# A minibinder against a phosphotyrosine protein phosphatase I domain

The starting design was a 65-residue minibinder that laid two helices against a phosphotyrosine protein phosphatase I domain-containing protein from an Acidobacteriota bacterium. Every structure and outcome here was a model's prediction, and none was measured in the lab.

Target sequence: MKEILFLCQHGGAKSVIAASHFNRVAAERGLPFVATAAAAEDPYDTVPAPVADYLHREGTDVRELTPHHVAPEEIETAARIITIGCDLSGAHERWDDVPAASEDLEGSVVAIRRHVERLAEDLDGDR

Starting binder: MKLTEKEKRYVRSMFFNLYLIALKQGHLELFKEMVRIIMKKQGKSPAFAEAAIRYVKEEAEKENA

Here is the predicted structure of the unmutated complex.
């Protein structure tokens, strides 16, 4: 089992959406990967309600999830580190074309889904 | 380990649909490892993760009855 680490600025929106969607795809396709989300900067206390409501409509309730600042061991153990609108030295990939979820949630979701689908196809070919 | 009612709701809401997808596609061992890693990142014990896996499976079995 290899770990995919999604980072966004506060760990409560884009990275949570990406991790949720990736894990659904991985379970569907049998990809030996698990995604988690973390904050590159100050974490939110909780997932913002608009994001949690969207994910609940997709079948995943994250209202009790606690965003956290990325830990050094998460960086060391991740097979892939993907930043979404934030910076981390040593990240493997950057998704800088994703709008802020607070400004354009639907656009953020569409962009993240496209990136996740491309990532999943790459990982499937790489098994 | 015994989950509280609040913990049962949390676990179900986080993992039930993912379990059903993994079960349908034949990827239950993958699902179990996802729960272990995700729960560890949320500060939960390994015993909690195993209890969560067991509870989600039991809930899915009840709905198939």
């Amino acid at each position: 089992m290899k770990e995919i680490l999604f980072l966004c600025q506060h760990g409560g929106a884009k990275s949570v959406i990406a991790a949720s969607h990736f894990n659904r795809v991985a379970a569907e396709r049998g990809l030996p990967f698990v995604a988690t989300a973390a904050a590159a900067e100050d974490p939110y206390d909780t997932v913002p309600a608009p994001v949690a409501d969207y994910l609940h409509r997709e079948g995943t309730d994250v209202r009790e999830l606690t965003p956290h600042h990325v830990a050094p061991e998460e960086i060391e153990t991740a097979a892939r580190i993907i930043t979404i609108g934030c910076d981390l030295s040593g990240a493997h990939e950057r998704w800088d074309d994703v709008p802020a979820a607070s400004e354009d949630l639907e656009g953020s979701v569409v962009a993240i889904r496209r990136h996740v689908e491309r990532l999943a196809e790459d990982l499937d070919g790489d098994r | 380990m015994k989950l509280t009612e609040k913990e049962k709701r949390y676990v179900r809401s986080m993992f039930f649909n993912l379990y059903l997808i993994a079960l349908k596609q034949g990827h239950l061992e993958l699902f179990k490892e996802m729960v272990r890693i995700i729960m560890k990142k949320q500060g939960k014990s390994p015993a909690f993760a195993e209890a969560a896996i067991r509870y989600v499976k039991e809930e899915a079995e009840k709905e198939n009855a």

Binder helix 1 ran along the target helix carrying Arg24, Ala27 and Glu28, and along the target loop from Gly59 to Glu64. Binder helix 2 covered target Met1 and the strand residues Glu3, Val34 and Thr36. Below, residues belong to the binder unless marked as the target's.

## The charged contacts and the target helix

The complex formed by the target and the binder bearing Asn17 to Asp and Lys41 to Arg was predicted to be tighter than with the starting design. Asp17 gave up a hydrogen bond to the backbone of target Gly59, but its negative charge allowed a salt bridge with target Arg24. Arg41 kept the lysine's bridge to target Glu3 and only packed against target Thr36 and Glu74. Neither mutation was tested alone, and both entered the running best.

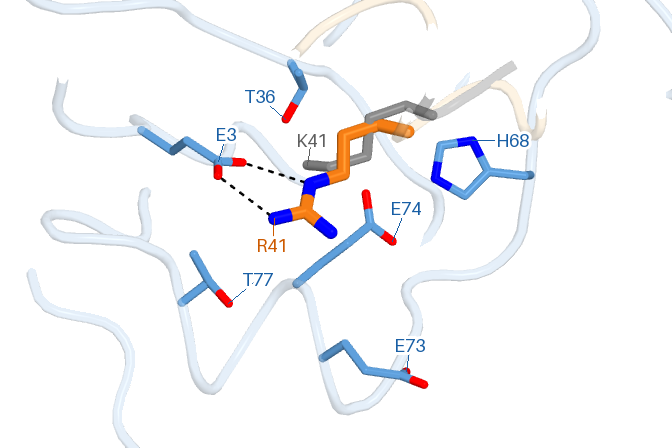
Lys41 to Arg, with the old side chain gray, the new one orange, and target residues including Glu3, Thr36 and Glu74 blue. These views use one predicted model apiece and draw its polar contacts as dashes; the description keeps to bonds found in a majority of the models.

Tyr10 to Val with Arg41 to His was annotated as neutral for predicted affinity. Val10 still touched target Glu64, and His41 replaced the salt bridge to target Glu3 with a hydrogen bond. Both shorter side chains apparently reached far enough, but neither was kept.

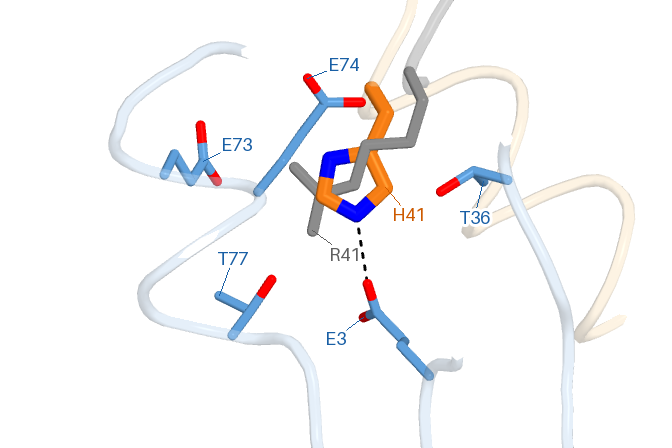
Arg41 to His near target Glu3, Thr36 and Glu74.

According to the model, Ile21 to Met with Leu30 to Asn likely diminished binding. The binder shifted, and residue 21 left target Arg24, Ala27 and Glu28 for target Gly30 and Leu31, which Leu30 had covered. Polar Asn30 held only target Met1, and Asp17 lost its salt bridge. The original hydrophobic pair, which was retained, may have helped set the binder's position.

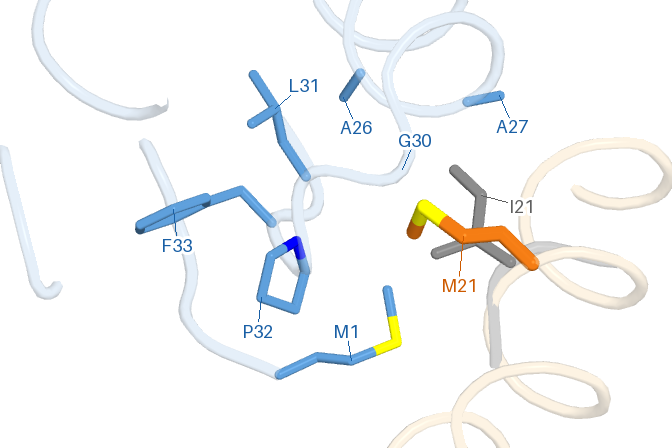
Ile21 to Met near target Ala27, Gly30 and Leu31, with the old binder laid onto the new pose.

Given Gln25 to Tyr and Ile37 to Leu, the variant was expected to roughly equal the running best in binding. Tyr25 added a hydrogen bond to target Glu28, while Leu37 stayed on target Glu3 and Val34 and traded target Met1 for Thr36. The extra hydrogen bond brought no evident net benefit, and the running best stood.

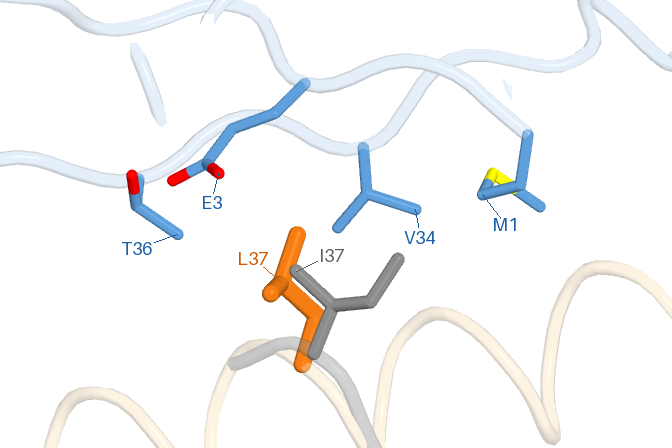
Ile37 to Leu among target Met1, Glu3, Val34 and Thr36.

## The middle of helix 1 and the far end of helix 2

Changing Leu18 to Trp and Arg41 to Asn seemed to hurt predicted binding badly. Leu18 had rested against target Asn23, Arg24 and Ala27; with the larger ring there, both it and Ile21 lost touch with target Ala27. Asn41 hydrogen-bonded to target Glu3 and Thr36 but had no charge for a salt bridge. The two effects could not be separated here, and the pair was dropped.

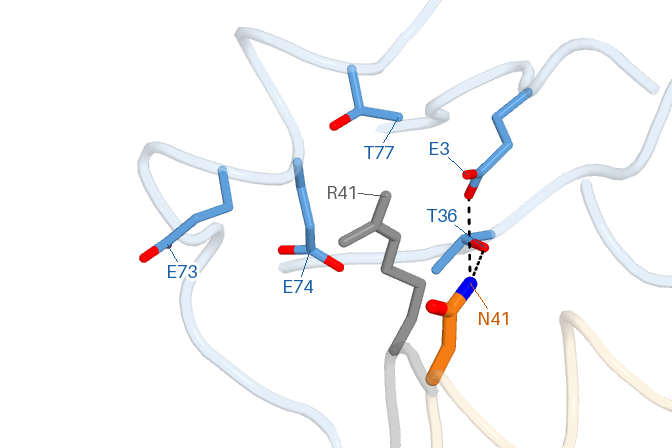
Arg41 to Asn beside target Glu3, Thr36 and Glu74.

With Leu18 to Met and Gln25 to Arg, the modelled complex was about as tight as with the running best. Met18 touched only target Asn23, and Arg25 lay against target Glu28 as the glutamine had. A flexible, nonpolar side chain near leucine's size therefore seemed acceptable at 18, even with less contact. Neither mutation was adopted.

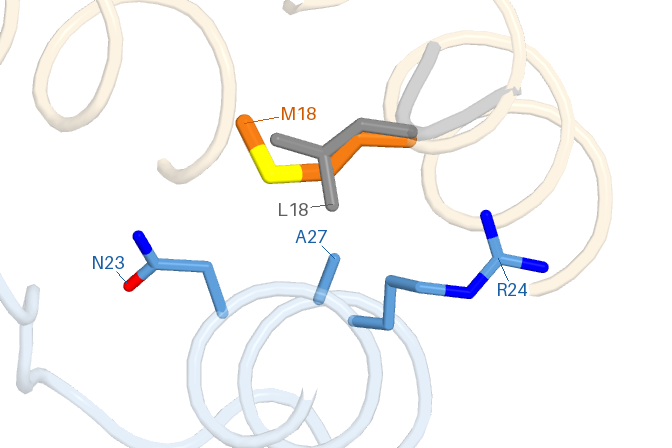
Leu18 to Met facing target Asn23, Arg24 and Ala27.

The computed annotation for Leu18 to Gln alone was strongly affinity-reducing. Gln18 hydrogen-bonded to the backbone of target Asn23 but left target Arg24 and Ala27, and His27 lost its hydrogen bond to target Gly30. Since the similarly sized methionine had been tolerated, the likely cost was burying a polar amide. Leu18 stayed.

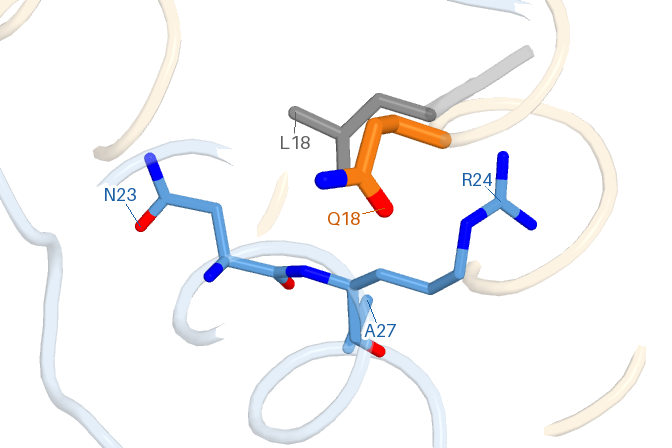
Leu18 to Gln facing target Asn23, Arg24 and Ala27.

In the model's view, Asp17 to Asn with Leu18 to Trp greatly diminished binding. Asn17 lost the salt bridge to target Arg24 and only grazed target Glu58 and Gly59. Trp18 reached toward target Ser20 and Thr60, while Leu30 and Met34 lost some of their packing, suggesting that the disturbance spread to helix 2. The variant was discarded.

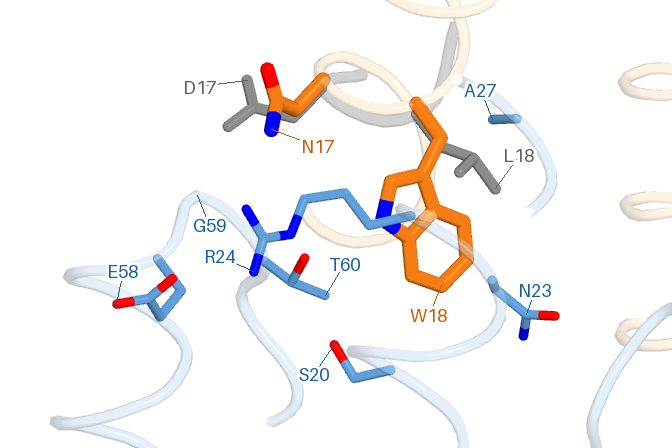
Leu18 to Trp and Asp17 to Asn near target Ser20, Asn23, Arg24, Gly59 and Thr60.

With Ile38 to Asn and Arg41 to Asn, the variant was expected to fall far short of the running best in binding. Ile38 had covered target Val34, whereas Asn38 merely brushed target Asn23 and Ala35. Asn41 again made hydrogen bonds in place of a salt bridge. The lost hydrophobic contact, the lost charge or both could have been responsible, and neither mutation was kept.

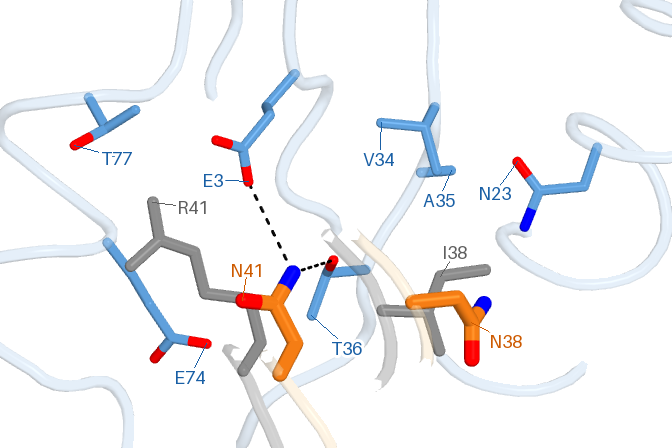
Arg41 to Asn and Ile38 to Asn near target Glu3, Val34, Ala35 and Thr36.

The change of Leu18 to Glu with Arg41 to Tyr appeared to hurt severely in the prediction. Glu18 formed a salt bridge with target Arg24 but gave up target Asn23 and Ala27, and Tyr41 offered target Glu3 a hydrogen bond instead of a charge. The new ion pair plausibly did not repay the cost of a carboxylate at a nonpolar position, though Tyr41 may have contributed. The running best was unchanged.

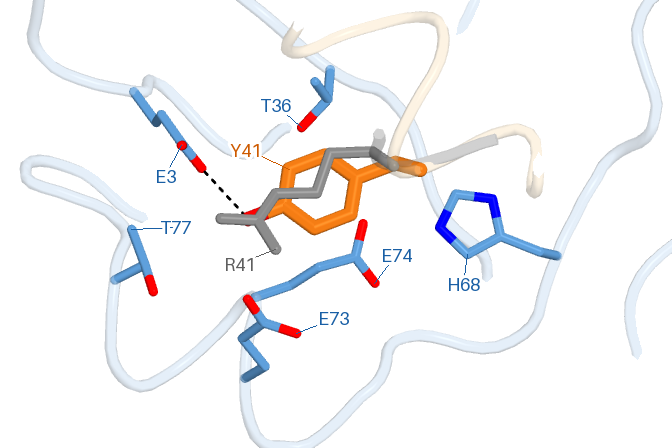
Arg41 to Tyr beside target Glu3, Thr36 and Glu74.

The complex bearing only Leu18 to Trp was predicted to be far looser than with the running best. The ring gained target Ser20 and lost target Ala27, Leu30 came off target Leu31, and Met34 came off target Ala26 and Ala27. Tryptophan was probably too bulky here and was rejected. Its effect could account for both earlier losses that included it, leaving the cost of its partners unknown.

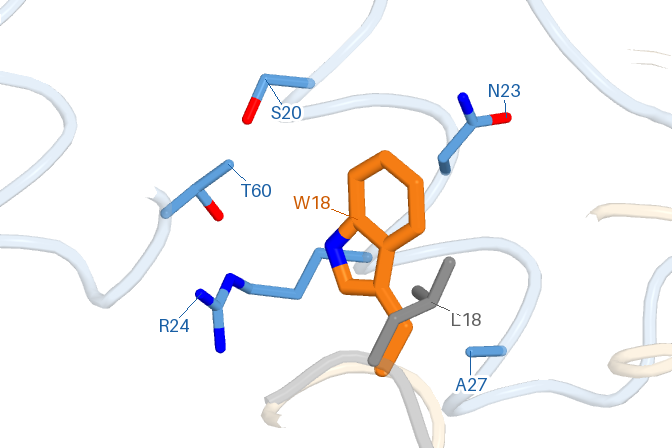
Leu18 to Trp among target Ser20, Asn23, Arg24, Ala27 and Thr60.

## The helix ends and the target's loops

Gln25 to Lys with Lys40 to Arg was annotated as enhancing predicted affinity. Lys25 lay on target Glu28 as before, and neither residue at 40 made a lasting contact. Elsewhere, Lys6 gained a salt bridge to target Glu64 and Gln42 replaced Met14 against target Leu65, while Asp17 lost its bridge. Extra positive charge might suit this acidic surface, but the Arg25 variant had shown no gain, so the contacts left the result unexplained. Both mutations joined the running best.

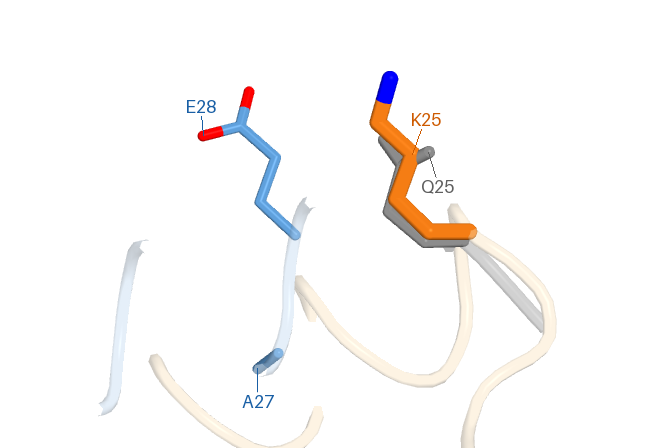
Gln25 to Lys next to target Ala27 and Glu28.

By the model's account, Ile21 to Asp with Arg41 to Tyr sharply diminished binding. Asp21 made a salt bridge with target Arg24 at the expense of packing on target Arg24, Ala27 and Glu28. Tyr41 lost the bridges that arginine now made to target Glu3 and Glu73. Trading hydrophobic packing for an ion pair again looked costly, although Tyr41 again confounded the reading. Both were dropped.

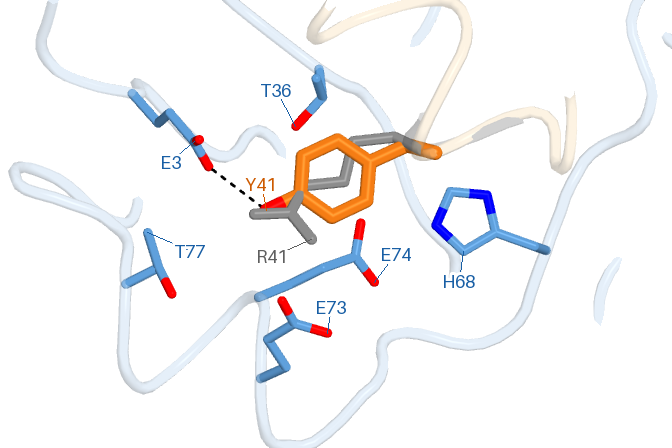
Arg41 to Tyr near target Glu3, Thr36, Glu73 and Glu74.

Given Ser13 to Gly, the variant was expected to surpass the running best in binding. Gly13 kept the backbone-to-backbone hydrogen bond with target Asp61 and shed the serine's packing there. Arg9 took over from Lys6 in bridging to target Glu64, and Tyr10 reached target Leu65. Removing the side chain may have let helix 1 settle closer to this loop, despite glycine's usual cost in a helix. This variant became the running best.

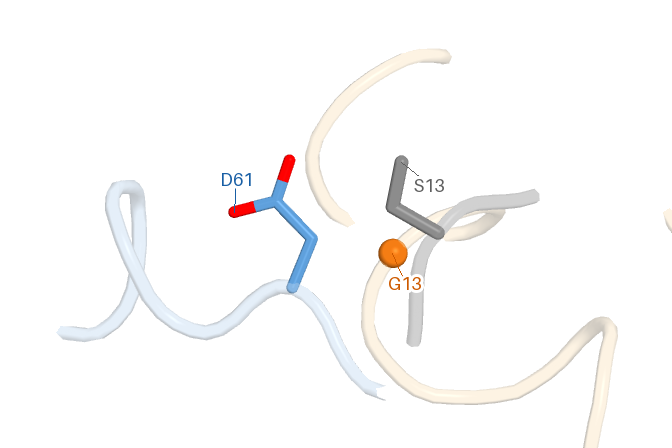
Ser13 to Gly opposite target Asp61.

Changing Met14 to Tyr and Leu30 to Tyr seemed to hurt modelled binding. Residue 14 moved from target Leu65 to target Thr60 and Val62. Tyr30 left target Gly30 and Leu31 for target Ala26, Ala27 and Val34, and hydrogen-bonded to the backbone of target Phe33. Leu18 lost target Ala27, so the rings may have displaced existing packing. Neither was carried forward.

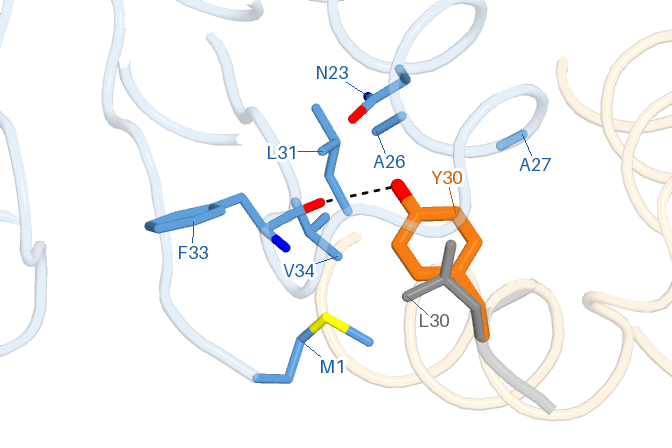
Leu30 to Tyr among target Met1, Ala26, Ala27, Phe33 and Val34.

With Ala22 to Leu and Glu33 to Tyr, the complex was computed to be looser than with the running best. Leu22 pressed on target Ala27, which alanine had scarcely reached. Tyr33 kept target Met1, adding target Val34 and hydrogen bonds to the backbone of target Met1 and Lys2. However, Leu18 lost target Arg24 and Ala27, perhaps crowded out by Leu22. The variant was set aside.

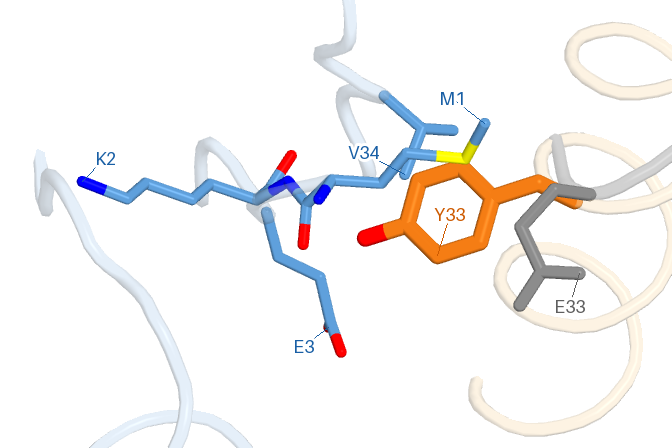
Glu33 to Tyr near target Met1, Lys2, Glu3 and Val34.

The predicted annotation for Gly13 to Leu with Lys25 to Trp was strongly affinity-reducing. Leu13 kept the backbone hydrogen bond and packed against target Asp61, but Lys6 and Tyr10 lost their contacts with target Glu64 and Leu65, respectively. Trp25 remained on target Glu28, without a charge. The result fitted a need for little bulk at 13, though Trp25 could have shared the cost. Neither mutation was kept.

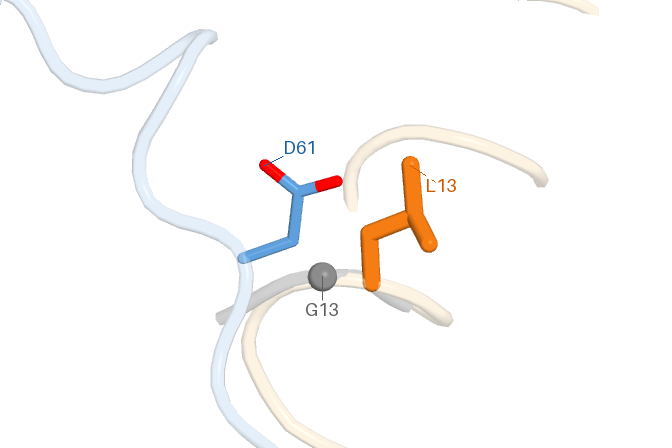
Gly13 to Leu opposite target Asp61.

## The whole interface

The best design overall carried Ser13 to Gly, Asn17 to Asp, Gln25 to Lys, Lys40 to Arg and Lys41 to Arg. It was predicted to bind far better than the start, and its interface was modelled with confidence.

Final binder: MKLTEKEKRYVRGMFFDLYLIALKKGHLELFKEMVRIIMRRQGKSPAFAEAAIRYVKEEAEKENA

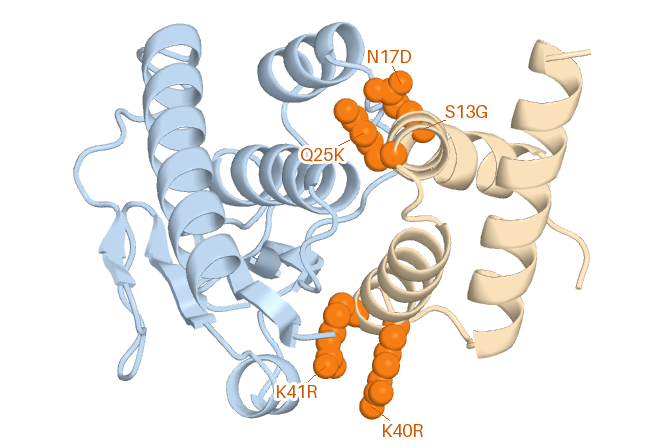
The final complex, with the target pale blue, the binder pale orange, and side chains that differ from the start as orange spheres.

The predictions favored medium-sized hydrophobic side chains at the center of the interface. The evidence was clearest for Leu18, against target Asn23, Arg24 and Ala27, where methionine was tolerated but glutamine and tryptophan were each damaging alone. Paired mutations suggested also keeping Ile21 on the target helix, Leu30 on target Gly30 and Leu31, and Ile38 on target Val34.

Around that center, the predictions favored glycine at 13, with its backbone bonded to target Asp61. They also favored Asp17 near target Arg24 together with Arg41 near target Glu3, and Lys25 near target Glu28 together with Arg40, although these gains were seen only as pairs. They disfavored polar or charged replacements for the central hydrophobic residues, and added bulk at or near Leu18, even when these brought new hydrogen bonds or salt bridges.